The target was a DUF6922 domain-containing protein from Candidatus Curtissbacteria, and the sequence used may represent a single domain of it. The site was a largely helical surface, approached by a nanobody (VHH) of 118 residues. All structures and effects on binding described here were computed, and none was checked by experiment.

Target sequence: MALPSFLQSCLASYDLSKMDKNRHKETIITSVLNKGDGKDLDWLCKTYTRKEIEEVVASPQRGMWFREVLTYWQKILDIKIPRFKRELAYFNLNPNPDLYKKFFKI

Starting nanobody: QVQLVESGGGLVRPGGSLRLSCAASGSNIFFYTMGWYRQAPGKQRELVARISLGGDTDYADSVKGRFTISRDNAKNAVYLQMNSLKPEDTAVYYCNARGFSSSEDEYWGQGTQVTVSS

The two are predicted to dock like this:
């Protein structure tokens, strides 16, 4: 089943035609929570259960998270993640500060 | 399951303003489309304003430009700012939460009275 084309902006490095909502669940949830807009978030919550989203945030993919985004979702979902796992989840590159400000507005 | 409690209703003169609050508990509102509905005596309950979890809003024509819905997921709350109030806005206002994943999960508050009168 093909992913909606509007997801391409938050999955910029991926070929959506080769992605599956079940097999690539962790990557899709992570990318939408870090980079998605309102339409992407609406789709995400229609597509995945609360538990599925919470599980992805609670075991965050290594190197795939903006610091401020992960902090926000920990608060919203009431999830505590050990510091060691949080540090592994953060991008290895220094993120653009303007991207952080955009995500805080959610 | 979500419990919703409305507050901020009251008596106000035409042209005045009120801000309704809806406090949620049990689960975070992030997972829900939130809405305000109203019901005047002898009339059907009608949608006033709706806000998706992503922030898209929808308003009844009768309130566009005067009312603003907002959500604060961090505080687990939804608000309705009501400006330029008219006597026809008099009603009980209800907070509503509707989930995506089970399609039939819908929760209502008990309502708060808004009365616009001279």

Numbering was sequential along each chain rather than by an antibody convention. On the target, the site combined nonpolar residues (L41, C45, I53, W73, I76 and L77) with the acidic D42 and the basic K46 and R50. Each design was compared with the parent sequence, meaning the best nanobody up to that point, and all replacements were made in the nanobody.

The first design combined L to G at position 53 with G to P at position 54, both in CDR2. L53 had rested against target L41, D42 and C45, while the backbone of G54 hydrogen-bonded to D42. The pair was disfavored by the calculation, and no reliable pose emerged. Glycine removes a packing side chain and proline a backbone NH, so either could have been responsible.

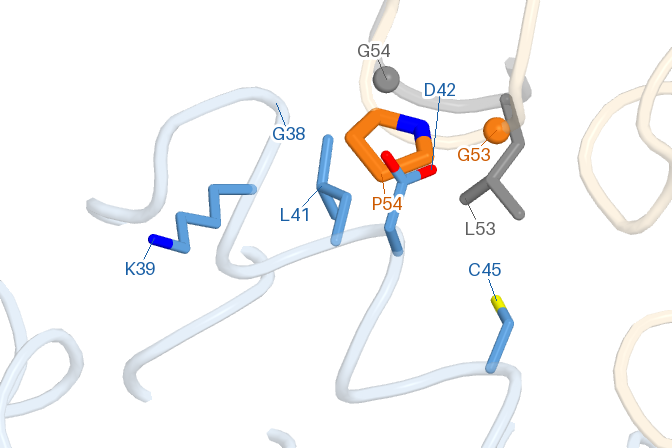
L to G at 53 and G to P at 54, overlaid on the parent pose near target L41, D42 and C45, with old side chains gray, new ones orange and target residues blue. Throughout, dashed lines are the polar contacts of just the one model drawn; a bond that most other predictions lack is treated as absent in the text.

In CDR1, the replacement F to T at position 31 removed a ring that lay against target R50 and L77. This design ranked lower and could not be placed with confidence. Threonine was probably too short to cover the arginine and reach the leucine.

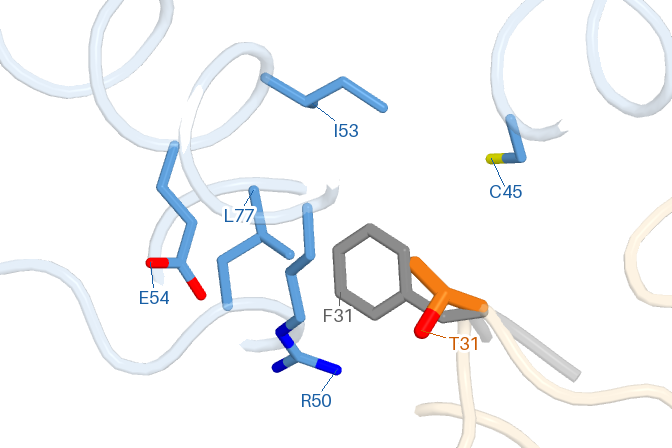
F to T at position 31, near target R50, I53 and L77.

The neighboring ring, which touched target C45, W73 and I76, was changed by F to L at position 30. The variant underperformed in silico, again without a dependable pose. Leucine is also hydrophobic, which suggested that the size or flatness of the ring mattered.

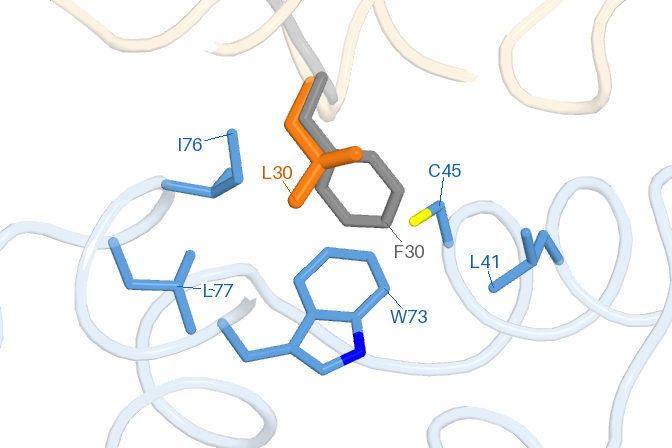
F to L at position 30, overlaid on the parent pose near target C45, W73 and I76.

Y to R at position 32 altered a CDR1 residue that only grazed target R50. The modelled interaction got weaker, and its geometry was uncertain. A positive charge beside R50 may have been repelled, although tyrosine could also have been supporting the loop.

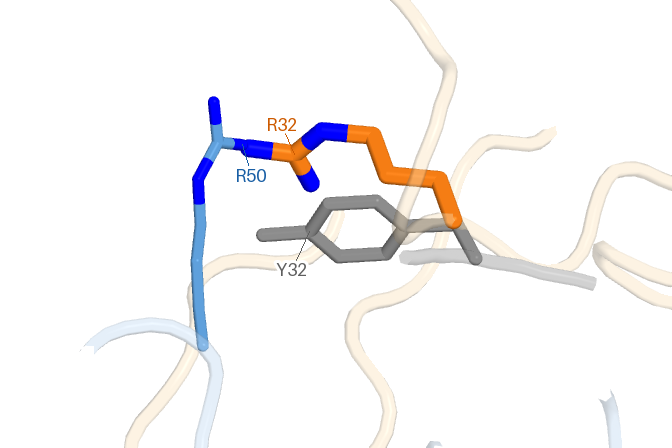
Y to R at position 32, beside target R50.

Another design paired N to L at position 28 with F to Y at position 31. In the parent, N28 of CDR1 leaned on target I76, and F31 on R50 and L77. The combination ranked lower and yielded no trustworthy complex. Losing a polar group at 28 or adding a hydroxyl near nonpolar residues at 31 could each have been costly, but the effects could not be separated.

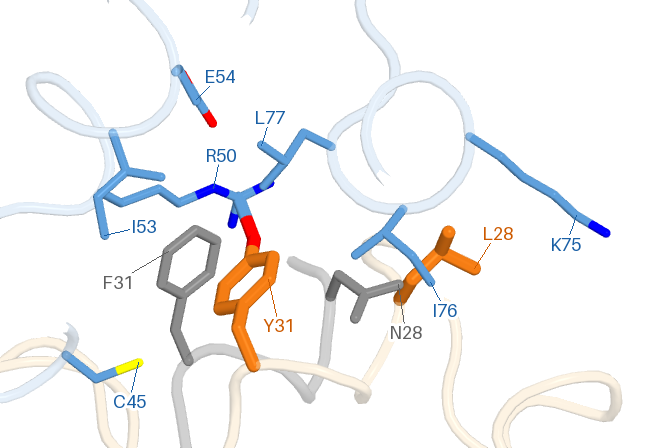
N to L at 28 and F to Y at 31, near target R50, I76 and L77.

L to M at position 53 exchanged the branched side chain lying on target L41, D42 and C45 for a linear one. The calculation strongly favored this design, which became the parent sequence. M53 packed against C45, and its backbone hydrogen-bonded to D42. Elsewhere, nanobody D105 gained a salt bridge to target R50, while S27 lost its hydrogen bond to R50 and F100 its contact with C45. Methionine may have let CDR2 settle more comfortably against D42, though the gain could not be assigned to one contact.

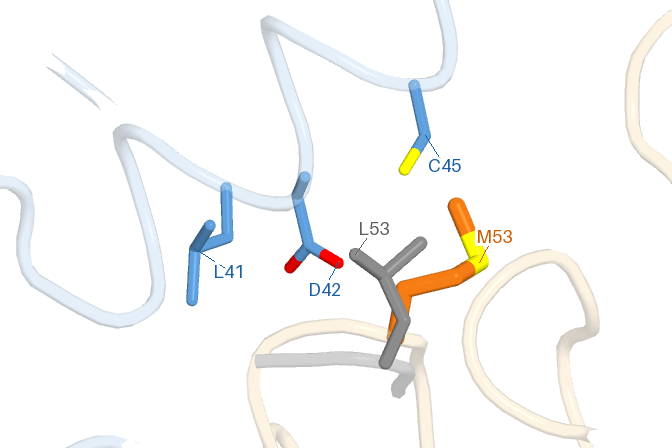
L to M at position 53, against target L41, D42 and C45.

With M53 in place, F to E at position 30 put a carboxylate where the ring had met target L41, C45, W73 and I76. The design ranked far lower, with no credible pose. Burying a charge among these nonpolar residues would be expected to carry a heavy desolvation cost.

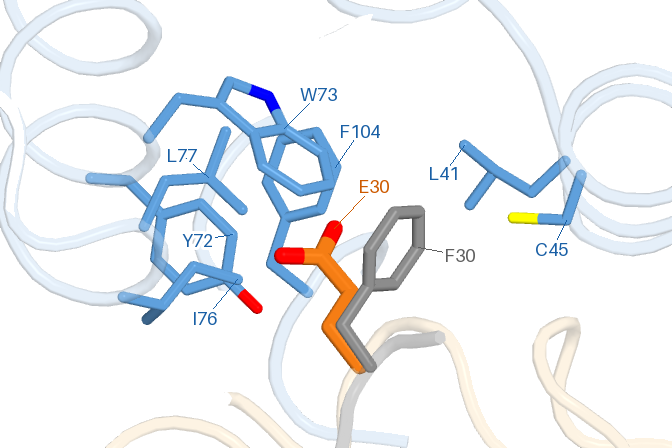
F to E at position 30, overlaid on the parent pose near target L41, C45, W73 and I76.

In CDR3, F to Y at position 100 added a hydroxyl to a ring resting on target K46. The modelled interaction got stronger, and the replacement was carried forward. Y100 kept the K46 contact, and nanobody S27 regained its hydrogen bond to R50. A more polar ring plausibly suited the lysine's surroundings, although no new bond from the hydroxyl was evident.

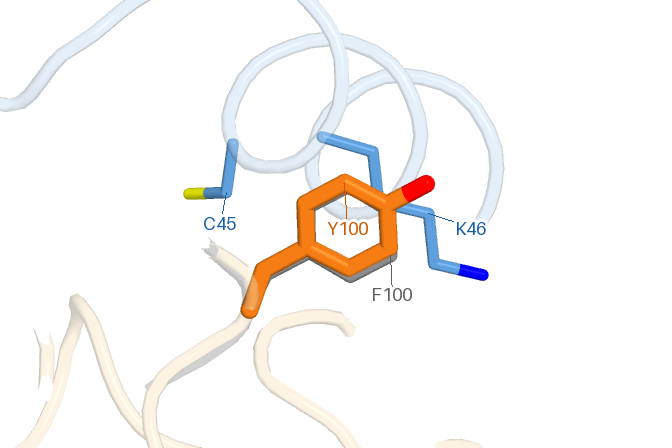
F to Y at position 100, near target C45 and K46.

S to G at position 103 concerned a CDR3 residue with no persistent target contact. The ranking was essentially unchanged, and the parent was retained. Glycine made no lasting contact either, consistent with a position outside the interface.

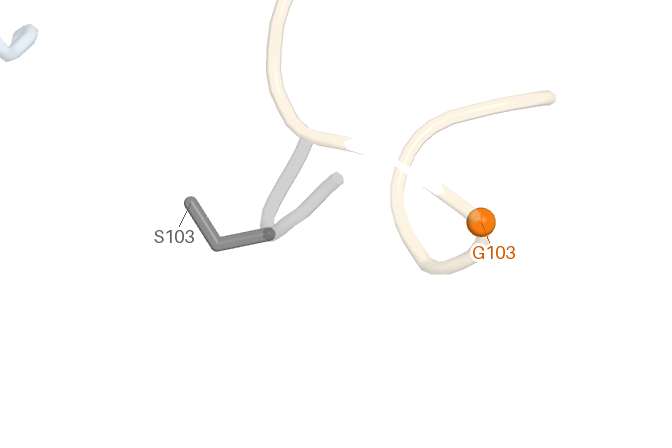
S to G at position 103, with the parent overlaid on the new pose and no target residue close enough to draw.

F to L at position 31 replaced a ring that by then spanned target R50, I53 and L77. This design underperformed markedly in silico. L31 touched C45 and R50 but no longer I53 or L77, and the hydrogen bonds from nanobody S27 to R50 and from N28 to the I76 backbone disappeared. The ring therefore appeared both to fill this surface and to position the rest of CDR1.

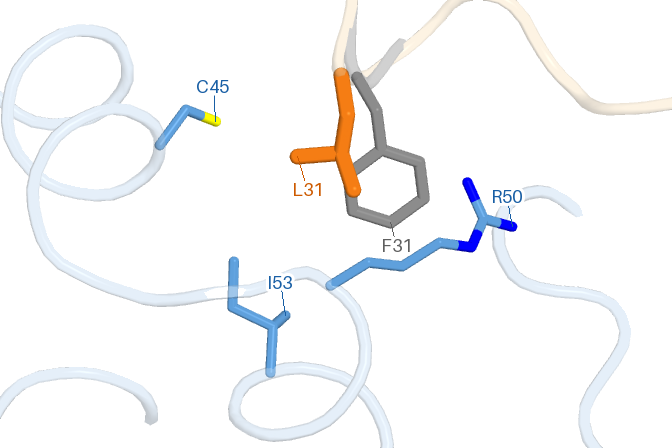
F to L at position 31, with the parent overlaid on the new pose, near target C45, R50 and I53.

F to L at position 30 was then revisited in the M53/Y100 parent, where the ring contacted target L41, C45 and W73. It was strongly disfavored by the calculation. L30 reached L41, W73 and I76 but not C45, which nanobody F31 now touched. Leucine thus occupied the same patch but probably filled it less completely.

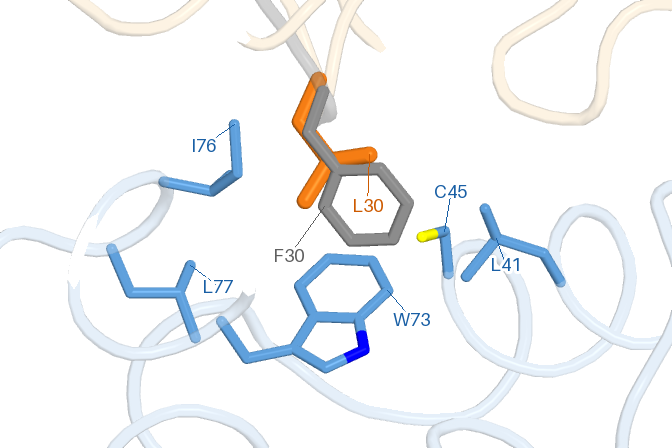
F to L at position 30, among target L41, C45, W73 and I76.

N to D at position 28 changed an amide that packed against target I76 and hydrogen-bonded to its backbone. The modelled interaction got much weaker, and no pose was well defined. Aspartate has nearly the same shape but cannot donate a hydrogen bond, so it may have been unable to pair with a backbone carbonyl.

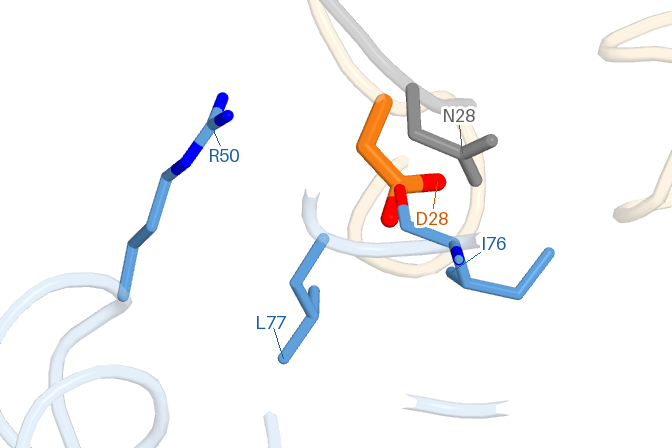
N to D at position 28, overlaid on the parent pose near target R50, I76 and L77.

G to P at position 54 was next made alone, at a residue whose backbone bonded to target D42. The design ranked far below the parent. P54 packed against G38 and D42, but the hydrogen bonds to D42 from positions 52, 53 and 54 were all lost. Nanobody F30 also left L41, while M53 gained contact with L41 and Y100 with C45. Proline, being rigid and lacking an NH, probably disrupted the loop's arrangement around the carboxylate, and the added packing did not compensate.

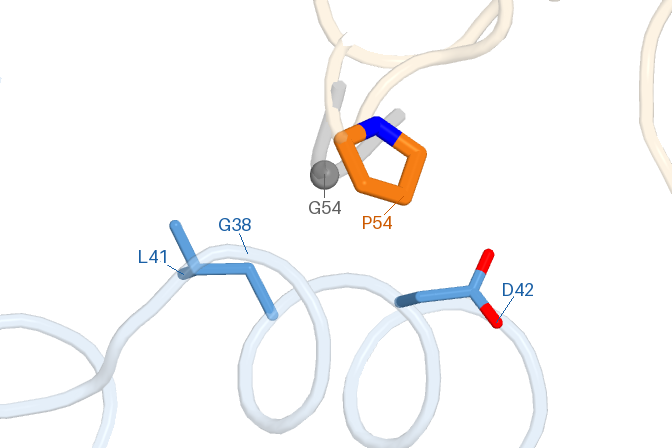
G to P at position 54, near target G38, L41 and D42.

S to Y at position 52 enlarged a CDR2 residue that hydrogen-bonded to target D42. In silico, it underperformed by a wide margin. Y52 held no stable contact with the target, presumably because its hydroxyl lay too far from the backbone to stand in for that of serine.

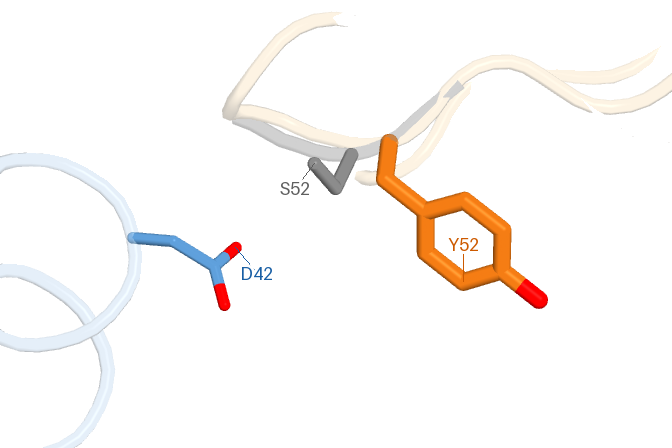
S to Y at position 52, near target D42.

N to F at position 28 substituted a large ring for the amide bonded to the backbone of target I76. The calculation strongly disfavored it and gave no convincing placement. Like aspartate, phenylalanine offers no side-chain donor, and its bulk may have added crowding.

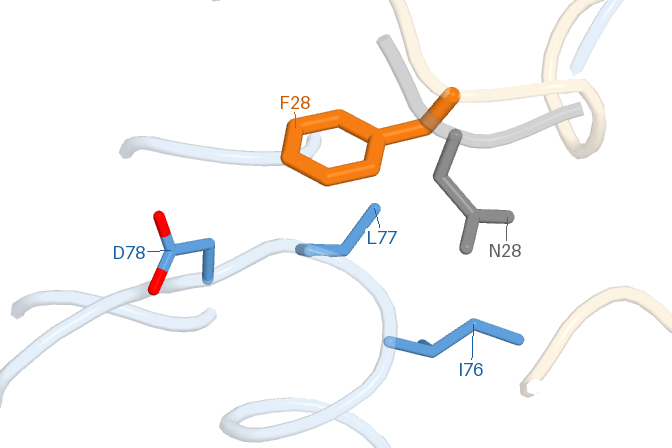
N to F at position 28, near target I76, L77 and D78.

M to I at position 53 introduced branching at a residue that packed on target C45 and bonded to D42 through its backbone. The design ranked about level with the parent, which was kept. I53 of the nanobody preserved both interactions, and Y100 gained contact with C45. Methionine's sulfur and linear shape thus seemed dispensable, and the contacts did not fully explain why leucine had fared worse.

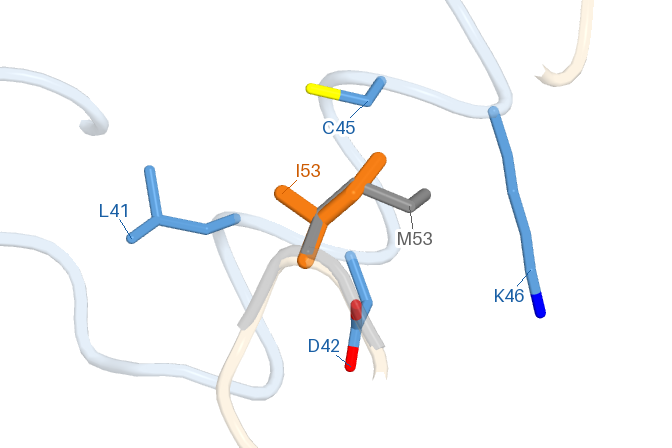
M to I at position 53, near target D42 and C45.

N to T at position 28 was combined with Y to H at position 100. N28 had both touched target I76 and bonded to its backbone, while Y100 lay against K46. This design outperformed the parent in silico and replaced it. T28 retained the hydrogen bond without the packing, and H100 remained on K46. Threonine probably preserved the donor and histidine the ring contact, but neither was tested alone, and the contacts did not account for the gain.

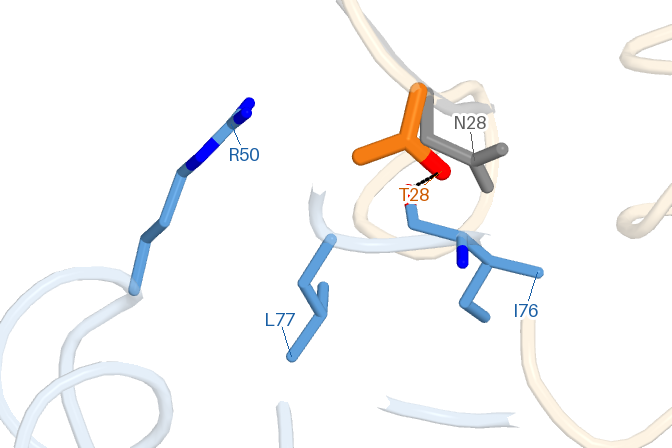
N to T at position 28, near target R50, I76 and L77.

S to K at position 52 placed a positive charge at the residue hydrogen-bonded to target D42. The modelled interaction became far weaker. K52 lay against D42 without forming a salt bridge and came close to target K46. Loss of the short hydrogen bond, together with repulsion between the lysines, was the likely cause.

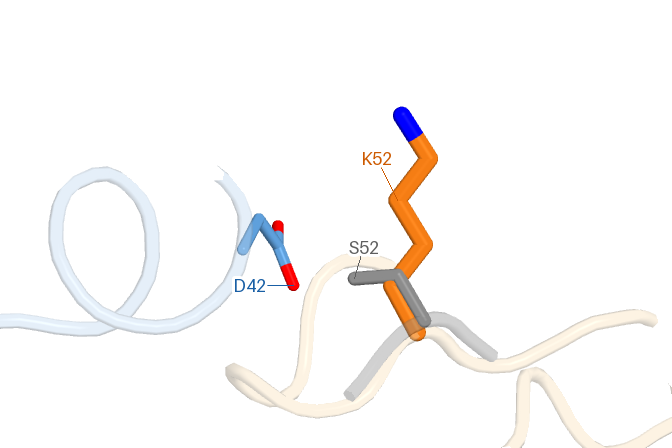
S to K at position 52, beside target D42.

The best design overall carried N to T at position 28, L to M at position 53 and F to H at position 100, the last by way of tyrosine. It ranked far higher than the starting nanobody, and its interface was predicted with confidence.

Final nanobody: QVQLVESGGGLVRPGGSLRLSCAASGSTIFFYTMGWYRQAPGKQRELVARISMGGDTDYADSVKGRFTISRDNAKNAVYLQMNSLKPEDTAVYYCNARGHSSSEDEYWGQGTQVTVSS

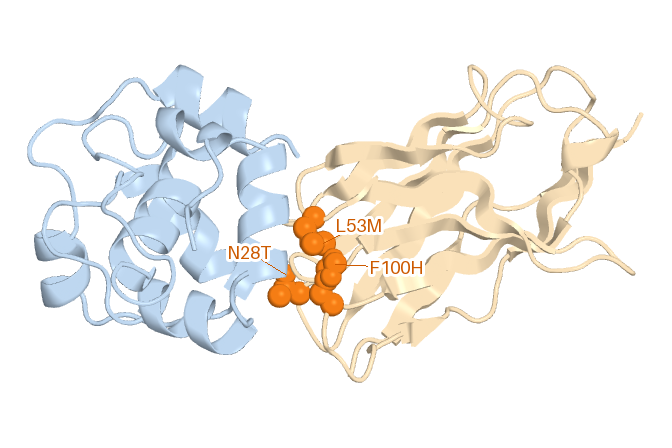
The final complex, with the target pale blue, the nanobody pale orange and side chains differing from the start as orange spheres.

Taken together, the predictions favored an aromatic CDR1 anchor, with F30 on target L41, C45, W73 and I76, and F31 on R50, I53 and L77. Beside it, they favored a small hydrogen-bond donor at 28 for the I76 backbone, while S27 bonded to R50. Target D42 was best served by nanobody S52 and the backbones of 53 and G54, with methionine or isoleucine at 53 covering C45. A polar ring at 100 suited target K46, and position 103 tolerated glycine. The changes to avoid, by these calculations, were smaller side chains at 30 or 31, an acid at 30, an acid or bulky nonpolar residue at 28, long side chains at 52, proline at 54, and positive charges near target K46 or R50.